The target is a bacterial DUF3368 domain-containing protein.

Target sequence: MASQPVVSNTSPLITLAGVGMLALLPAVYGEIRIAKAVCDEYEAKRGALEPALDTLAWLVVEAIGPDRELVAIQGLGRGEAATIALSTALQARAVVLDDRLGRRIAIARGLPVIGTMTVLLRAKQQRLIPAVEPVIAAMLAQGRRISPRLRAHVLRIAGEDQA

Starting minibinder sequence: MSEEIIKEIREFVKKLKEKGLNEKFLDEIYNALNVLGFAGLLYIDEDEENKKEVAKDFAKRYGISEKEAEEILEEMAEFQEKIFKKYLKQ

Co-folded model of the target and the binder:
């Protein structure tokens, strides 16, 4: 039977697009659902060489009606609020969120949260990439913020911490 | 994901019942672990102030003390690293 969907926020899309690896999302998870607000945020932020979301056959944009929107929470972006609301409505099997506040709120609501680093680790397990370290390095070179502690932990999990 | 890893996740979740979590909340934790989620890694990555906020939110959701929430989050973080390493070998 049909499985519950994977929903993504804006930051994982931007981060993967910046290193040319947006296709890891469907390769690992299949069809990805995003809220309209997330689509708008991505399109406002993407660079000229990064793909427009309407060219991606594996990505579905969902509208969230006013009745399903979260009450405004200080510091939470519109895309993050919409992602959490959509994930709840669709009973998402995973929600891809990197922002600290968004992740806290989603976890507090019982949602199964993963981050972009999980996407990389699963891509390695599936042999879609040979290593996570070079991808993390490319993300850092593009100006993404990945804490040294998170990087070290991910490399240890991947068996890539022995330089 | 292998039946071995799924069995280990189920065994870990069963132990959390001793901490006073009800069945609905155990299902939520199981689902998060089953997708190899970063809930524990998020906790480890946080500075001490944010760790307290994560534990407070967790305690409120699951109806346990903040001290118990901190203990569970540390146990989840250790467990997640173990099962993710095992997953990568498969």
């Amino acid at each position: 039977m049909a499985s519950q969907p994977v929903v993504s926020n804006t930051s994982p899309l931007i981060t993967l697009a910046g290193v040319g690896m947006l296709a890891l999302l469907p390769a690992v998870y299949g069809e990805i659902r995003i809220a309209k607000a997330v689509c708008d945020e991505y399109e406002a932020k993407r660079g000229a060489l990064e793909p427009a979301l309407d060219t991606l056959a594996w990505l579905v944009v969902e509208a969230i009606g006013p009745d399903r929107e979260l009450v405004a929470i200080q510091g939470l972006g519109r895309g993050e609020a919409a992602t959490i609301a959509l994930s709840t409505a669709l009973q998402a099997r995973a929600v891809v969120l990197d922002d600290r506040l968004g992740r806290r709120i989603a976890i507090a609501r019982g949602l199964p949260v993963i981050g972009t680093m999980t996407v990389l680790l699963r891509a390695k397990q599936q042999r879609l990439i040979p290593a996570v370290e070079p991808v993390i390095a490319a993300m850092l070179a593009q100006g993404r913020r990945i804490s040294p502690r998170l990087r070290a932990h991910v490399l240890r999990i991947a068996g890539e911490d022995q330089a | 994901m292998s039946e071995e890893i799924i069995k280990e996740i189920r065994e870990f979740v069963k132990k959390l019942k001793e901490k006073g979590l009800n069945e609905k909340f155990l299902d939520e934790i199981y689902n998060a672990l089953n997708v190899l989620g970063f809930a524990g890694l998020l906790y480890i990555d946080e500075d001490e102030e944010n760790k307290k906020e994560v534990a407070k939110d967790f305690a409120k959701r699951y109806g346990i003390s903040e001290k118990e929430a901190e203990e569970i989050l540390e146990e989840m973080a250790e467990f997640q690293e173990k099962i993710f390493k095992k997953y990568l070998k498969q």

Every structure and binding outcome here is computed rather than measured.

Problem: Is the binder mutant R61Y predicted to improve on its parent, the best design so far?

Solution: No, it is a predicted step backward. From the binder's helix 4, R61 hydrogen-bonds to the backbone of target A108 and R109. Tyrosine keeps the bond to R109 and lies against A108, R109 and G110, but loses the bond to A108. The added packing may not repay that loss here.

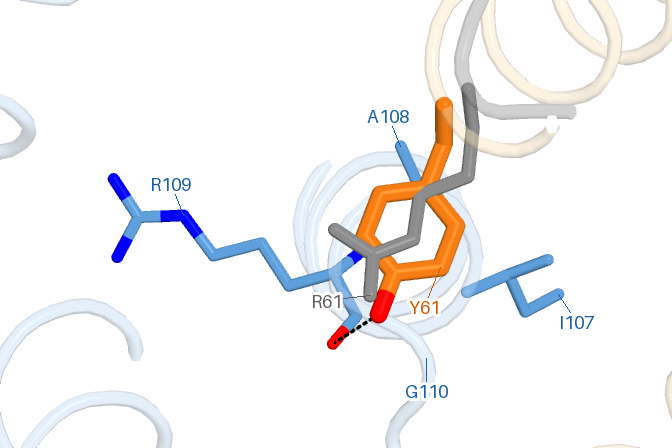
R61Y beside target I107, A108, R109 and G110, with the old side chain gray, the new one orange and target residues blue. In every panel, a dashed line is a polar contact in that particular model; a bond that most other predictions lack is treated as absent in the text.

Problem: How does A32L+D57Y+F84N+K85R compare with the parent in predicted affinity?

Solution: It falls far short, and no reliable bound structure emerges. In the parent, A32 grazes target P112, D57 forms a salt bridge with target R104, and K85 rests on target R156 and I157. F84, in helix 5, covers target T118, L121 and I157. A small polar asparagine plausibly suits that greasy patch poorly, but no single mutation can be blamed.

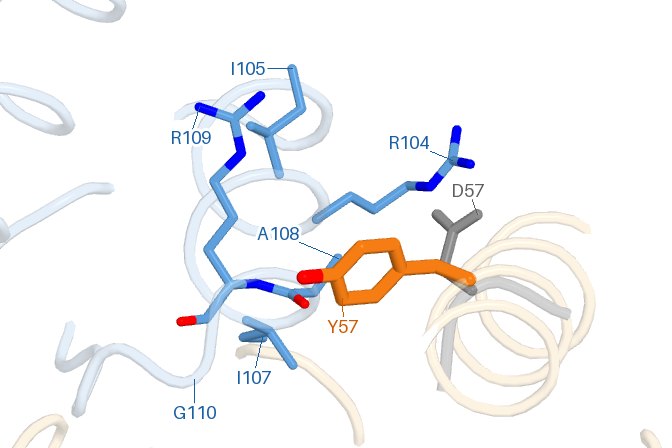
D57Y, laid onto the parent's pose, near target R104, I107, A108 and R109.

Problem: Is D57E predicted to be an improvement on the parent?

Solution: No, the two are roughly equal, so the parent stays. The longer acid in helix 4 still touches target A108 but gives up the salt bridge to R104. Meanwhile, binder E46 gains one with target R103, and binder R61 reaches target G110, which may offset the loss.

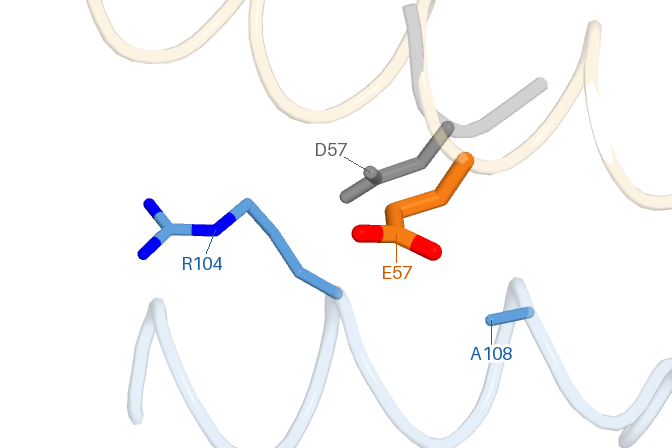
D57E with target R104 and A108.

Problem: Assess whether D45S damages predicted binding.

Solution: It doesn't; predicted binding improves, and this mutant becomes the parent. D45, in helix 3, hydrogen-bonds to target S147 and the backbone of L150, whereas serine only nestles against L150. Elsewhere, binder L42 gains contact with target L150, L36 meets target R122, and E46 pairs with target R103. Holding a charge against a hydrophobic leucine may cost more than those hydrogen bonds return.

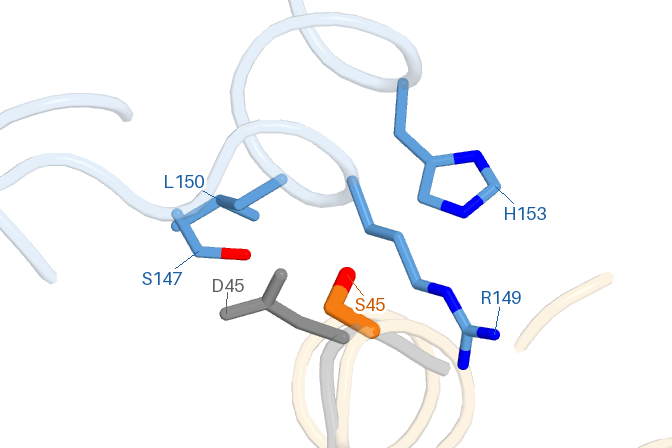
D45S among target S147, R149, L150 and H153.

Problem: Determine whether L42F retains, exceeds or falls short of the parent's predicted binding.

Solution: It falls short in the prediction and is dropped. L42, in helix 3, touches target R103 and L150; the phenylalanine touches R103 and I107 instead. Binder L41 picks up L150, but F38 loses target L150 and V154, and V54 loses target R104. In this setting, the ring seems to disturb its neighbors' packing.

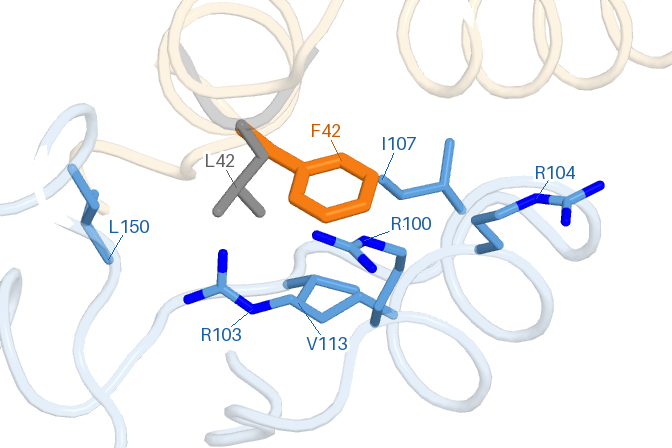
L42F with target R100, R103, R104, I107, V113 and L150.

Problem: Is G37K+L42F an improvement over the parent in modelled binding?

Solution: No, it is a large step backward, with no dependable placement on the target. G37 lies in the loop before helix 3, just brushing target V113 and I114. Since L42F alone loses less, lysine probably adds harm, perhaps by crowding a turn suited to glycine.

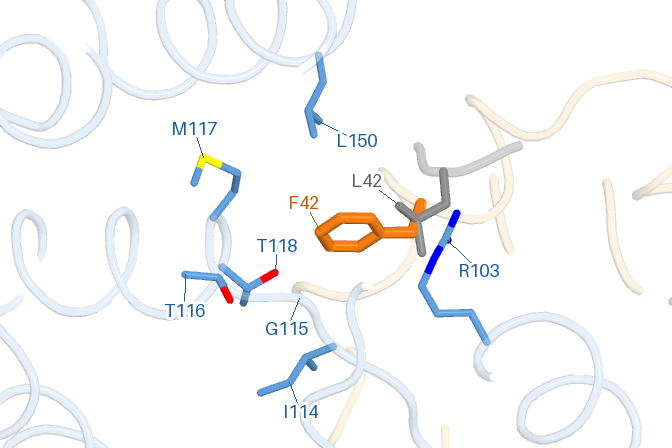
L42F near target R103, I114, M117, T118 and L150.

Problem: How does the expected affinity of E28N+F38N+E46K+R61Y compare with the parent's?

Solution: It is predicted to be far lower, and the complex cannot be modelled with confidence. E28 only skims target G110, and R61 holds the backbone of target R109. F38, in helix 3, sits among hydrophobic target M117, L121, L150 and V154, while loop residue E46 pairs with target R100 and R103. Removing the ring and turning a positive charge toward those arginines are both plausible causes, though neither is isolated.

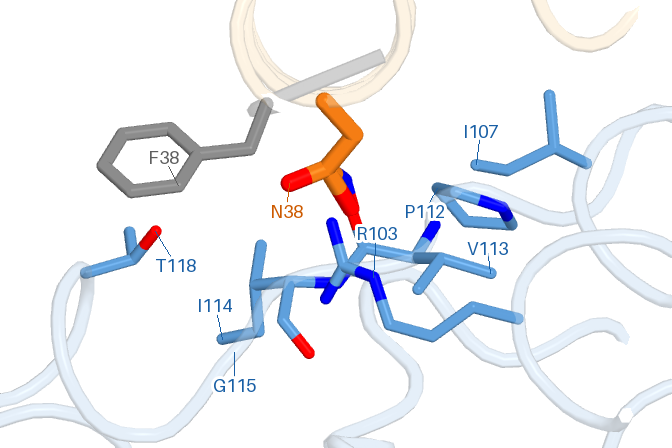
F38N near target R103, I107, V113, I114 and T118.

Problem: Is E53L+E81Q+K85R+L88R predicted to improve on the parent?

Solution: No, it is predicted to be much worse, with no trustworthy bound arrangement. E53L removes a salt bridge from helix 4 to target R104. In the parent's helix 5, E81, K85 and L88 all touch target I157, and L88 also meets L121, K124 and Q125. Together, the mutations make the binder more positive against an arginine-rich surface, so repulsion is a reasonable guess.

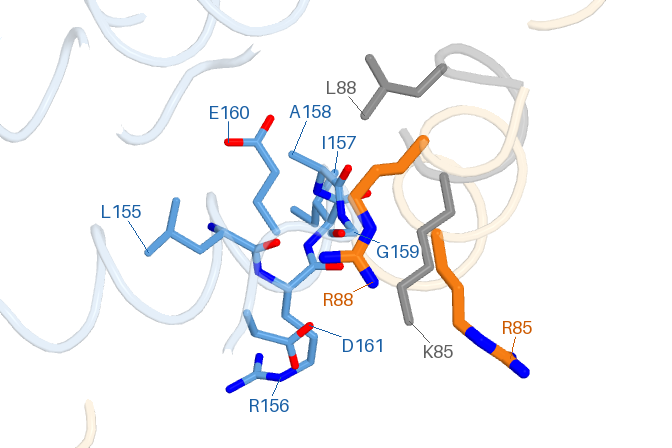
L88R and K85R, laid onto the parent's pose, near target R156, I157, A158 and E160.

Problem: Assess whether E28D+E81D+F84Y+Q90R harms modelled binding.

Solution: It does; modelled binding suffers badly. Binder positions 28 and 90 lose their faint contacts with target G110 and Q125. D81 trades packing on target I157 for a salt bridge with R156, and Y84 shifts from target T118 to R122 while keeping L121 and I157. Binder F38 loses target L121 and its backbone hydrogen bond to V113. New contacts from binder F25 to target P112 and N31 to target R93 apparently cannot make up for that.

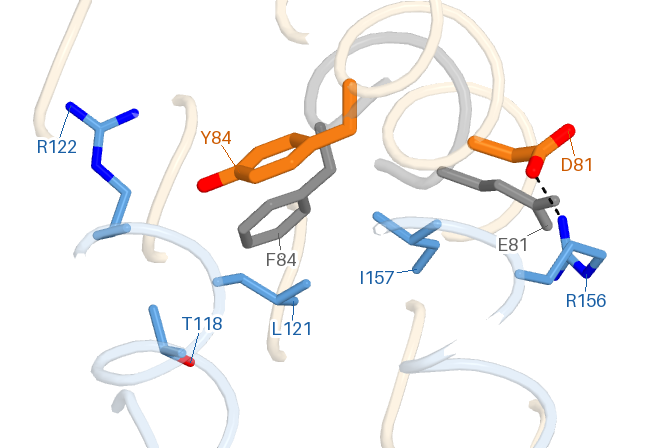
F84Y and E81D with target T118, L121, R122, R156 and I157.

Problem: Does L36R+F38D+I44V+L88I retain, exceed or fall short of the parent's computed binding?

Solution: It falls far short in the computation. Loop residue R36 hydrogen-bonds to target Q125 but brings a positive charge close to target R122, which binder Y87 no longer holds. D38 keeps the backbone bond to target V113 and adds one to T118, yet abandons the hydrophobic patch. V44 still touches target H153, while I88 loses target L121 and I157. Lost nonpolar packing and charge repulsion probably share the blame.

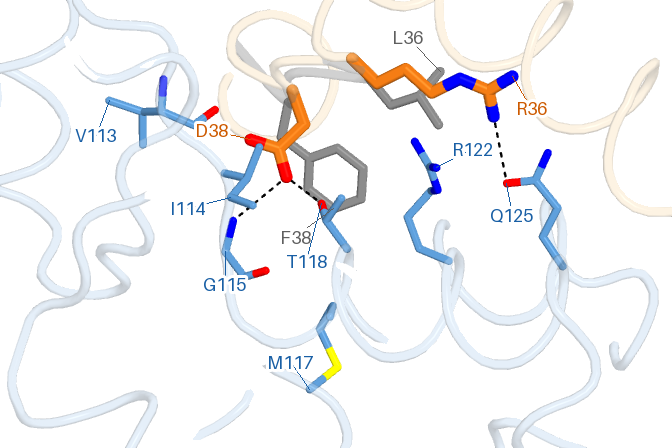
F38D and L36R with target V113, I114, M117, T118, R122 and Q125.

Problem: Is I44H+N50W a predicted improvement over the parent?

Solution: No, it is a large predicted setback, and its position on the target is uncertain. In the parent, I44 in helix 3 leans on target H153, and N50 in helix 4 on target R100. Tryptophan may be too bulky there, or histidine too polar; their effects cannot be separated.

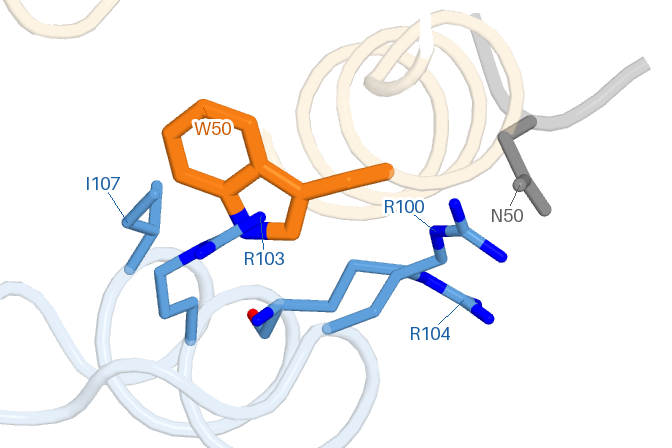
N50W, laid onto the parent's pose, near target R100, R103, R104 and I107.

Problem: How does R61Y compare in predicted affinity with the parent that now carries S45?

Solution: It falls far short. Tyrosine stays against target A108 and R109 but loses arginine's contact with G110 and its hydrogen bond to the R109 backbone. Binder F58 gains contact with target I107. The missing bond may contribute, although tyrosine also trails in the earlier mutant that keeps it.

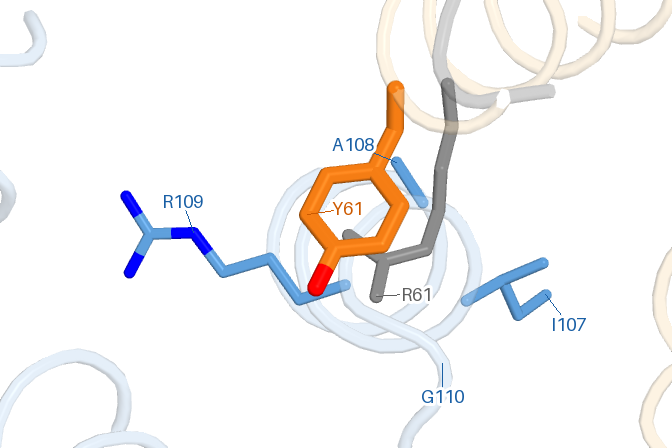
R61Y with target I107, A108, R109 and G110.

Problem: Is G63K predicted to be an improvement on the parent?

Solution: No, it is a predicted step backward. Neither residue at this loop position makes lasting contact with the target. Even so, binder F38 slips from target L150 and V154 toward T118, and L42 also loses L150. The effect seems indirect, perhaps through a change in the loop's shape.

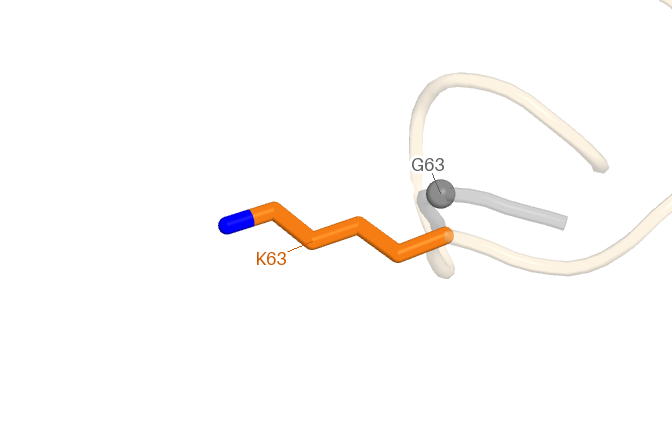
G63K, with no target residue close enough to be drawn.

Problem: Assess whether A32M+L42F+R61Y+M76L damages predicted binding.

Solution: It doesn't; predicted binding improves, and all these mutations pass into the new parent. M32, in helix 2, touches target P112 as alanine does, and position 76 stays clear of the target. F42 now keeps target R103 and L150 while adding V113 and I114. Y61 preserves arginine's contacts, including the bond to the R109 backbone. Binder F58 gains target I107, and F84 gains target R122. Since L42F and R61Y each lose alone, their value appears to depend on context, and no one mutation earns the credit.

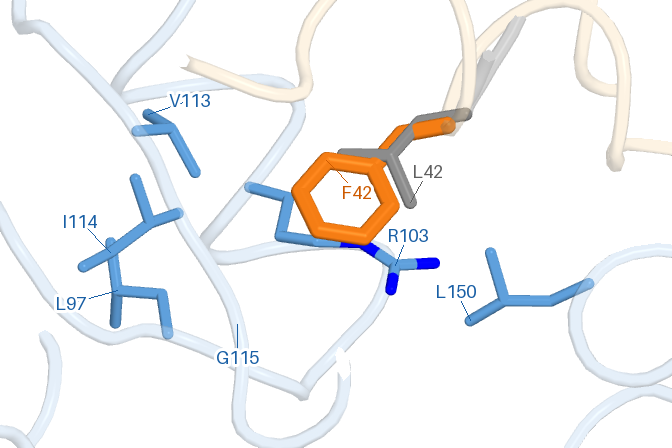
L42F with target L97, R103, V113, I114, G115 and L150.

Problem: Determine whether F42I retains, exceeds or falls short of the parent's expected binding.

Solution: It falls short in the prediction, so F42 stays. Isoleucine touches target R103 and I107 but loses V113, I114 and L150. The lone L42F mutant has these same contacts and also loses, which suggests that reaching L150 matters more here than simply being hydrophobic.

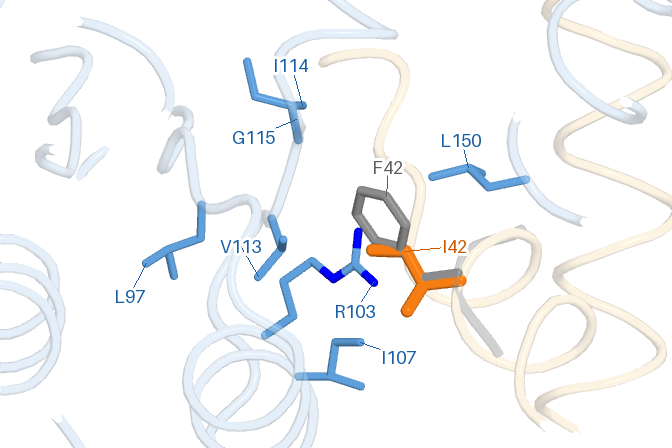
F42I with target L97, R103, I107, V113, I114 and L150.

Problem: Is F25Y+N34S an improvement over the parent in predicted binding?

Solution: Yes, it is a predicted improvement, and both mutations are kept. Both lie in helix 2, and neither position touches the target consistently before or after. The contacts do not explain the gain.

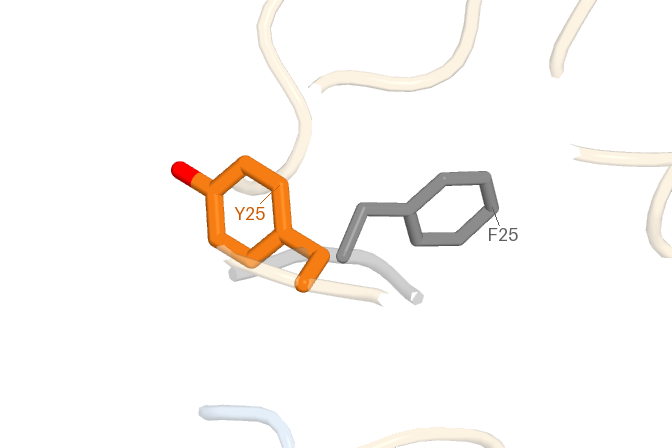
F25Y, with no target residue close enough to be drawn.

The best design overall is this last mutant, which carries F25Y+A32M+N34S+L42F+D45S+R61Y+M76L. It has a confidently modelled interface and is predicted to bind far better than the start.

Final sequence: MSEEIIKEIREFVKKLKEKGLNEKYLDEIYNMLSVLGFAGLFYISEDEENKKEVAKDFAKYYGISEKEAEEILEELAEFQEKIFKKYLKQ

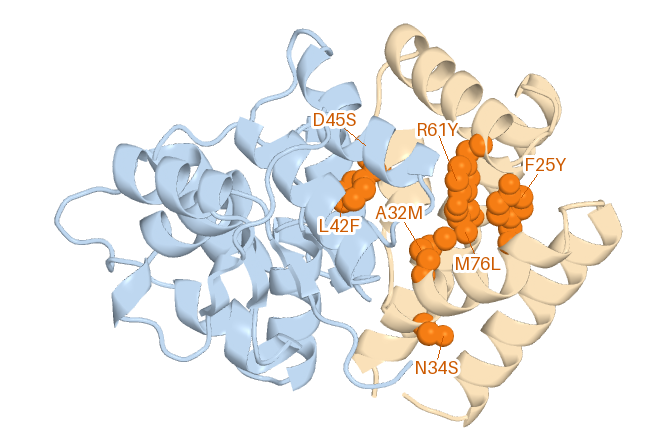
The final complex, with the target pale blue, the binder pale orange and side chains that differ from the start as orange spheres.

For this target, the predictions favor a hydrophobic center. Binder F38 covers target L121, L150 and V154 while its backbone bonds to V113, and F42 spans V113, I114 and L150 when accompanied by its partner mutations. Binder F84 and L88 add nonpolar cover over target L121 and I157. Beside L150, position 45 does better with small, neutral serine than with aspartate.

Around that center, the predictions favor acids facing the target's arginines: E46 with R100, E53 and D57 with R104, and E81 with R156, though the bridge from position 57 appears dispensable. Binder Y87 hydrogen-bonds to target R122 and Q125. Position 61 bonds to the target's R109 backbone through either arginine or tyrosine, with tyrosine favored only in combination.

The predictions argue against lysine in place of binder G37 or G63. They also disfavor polar replacements for F38 or F84 and added positive charge near the target's arginines, although that evidence comes from mutants with several changes. An extra hydrogen bond does not appear worth the loss of central packing.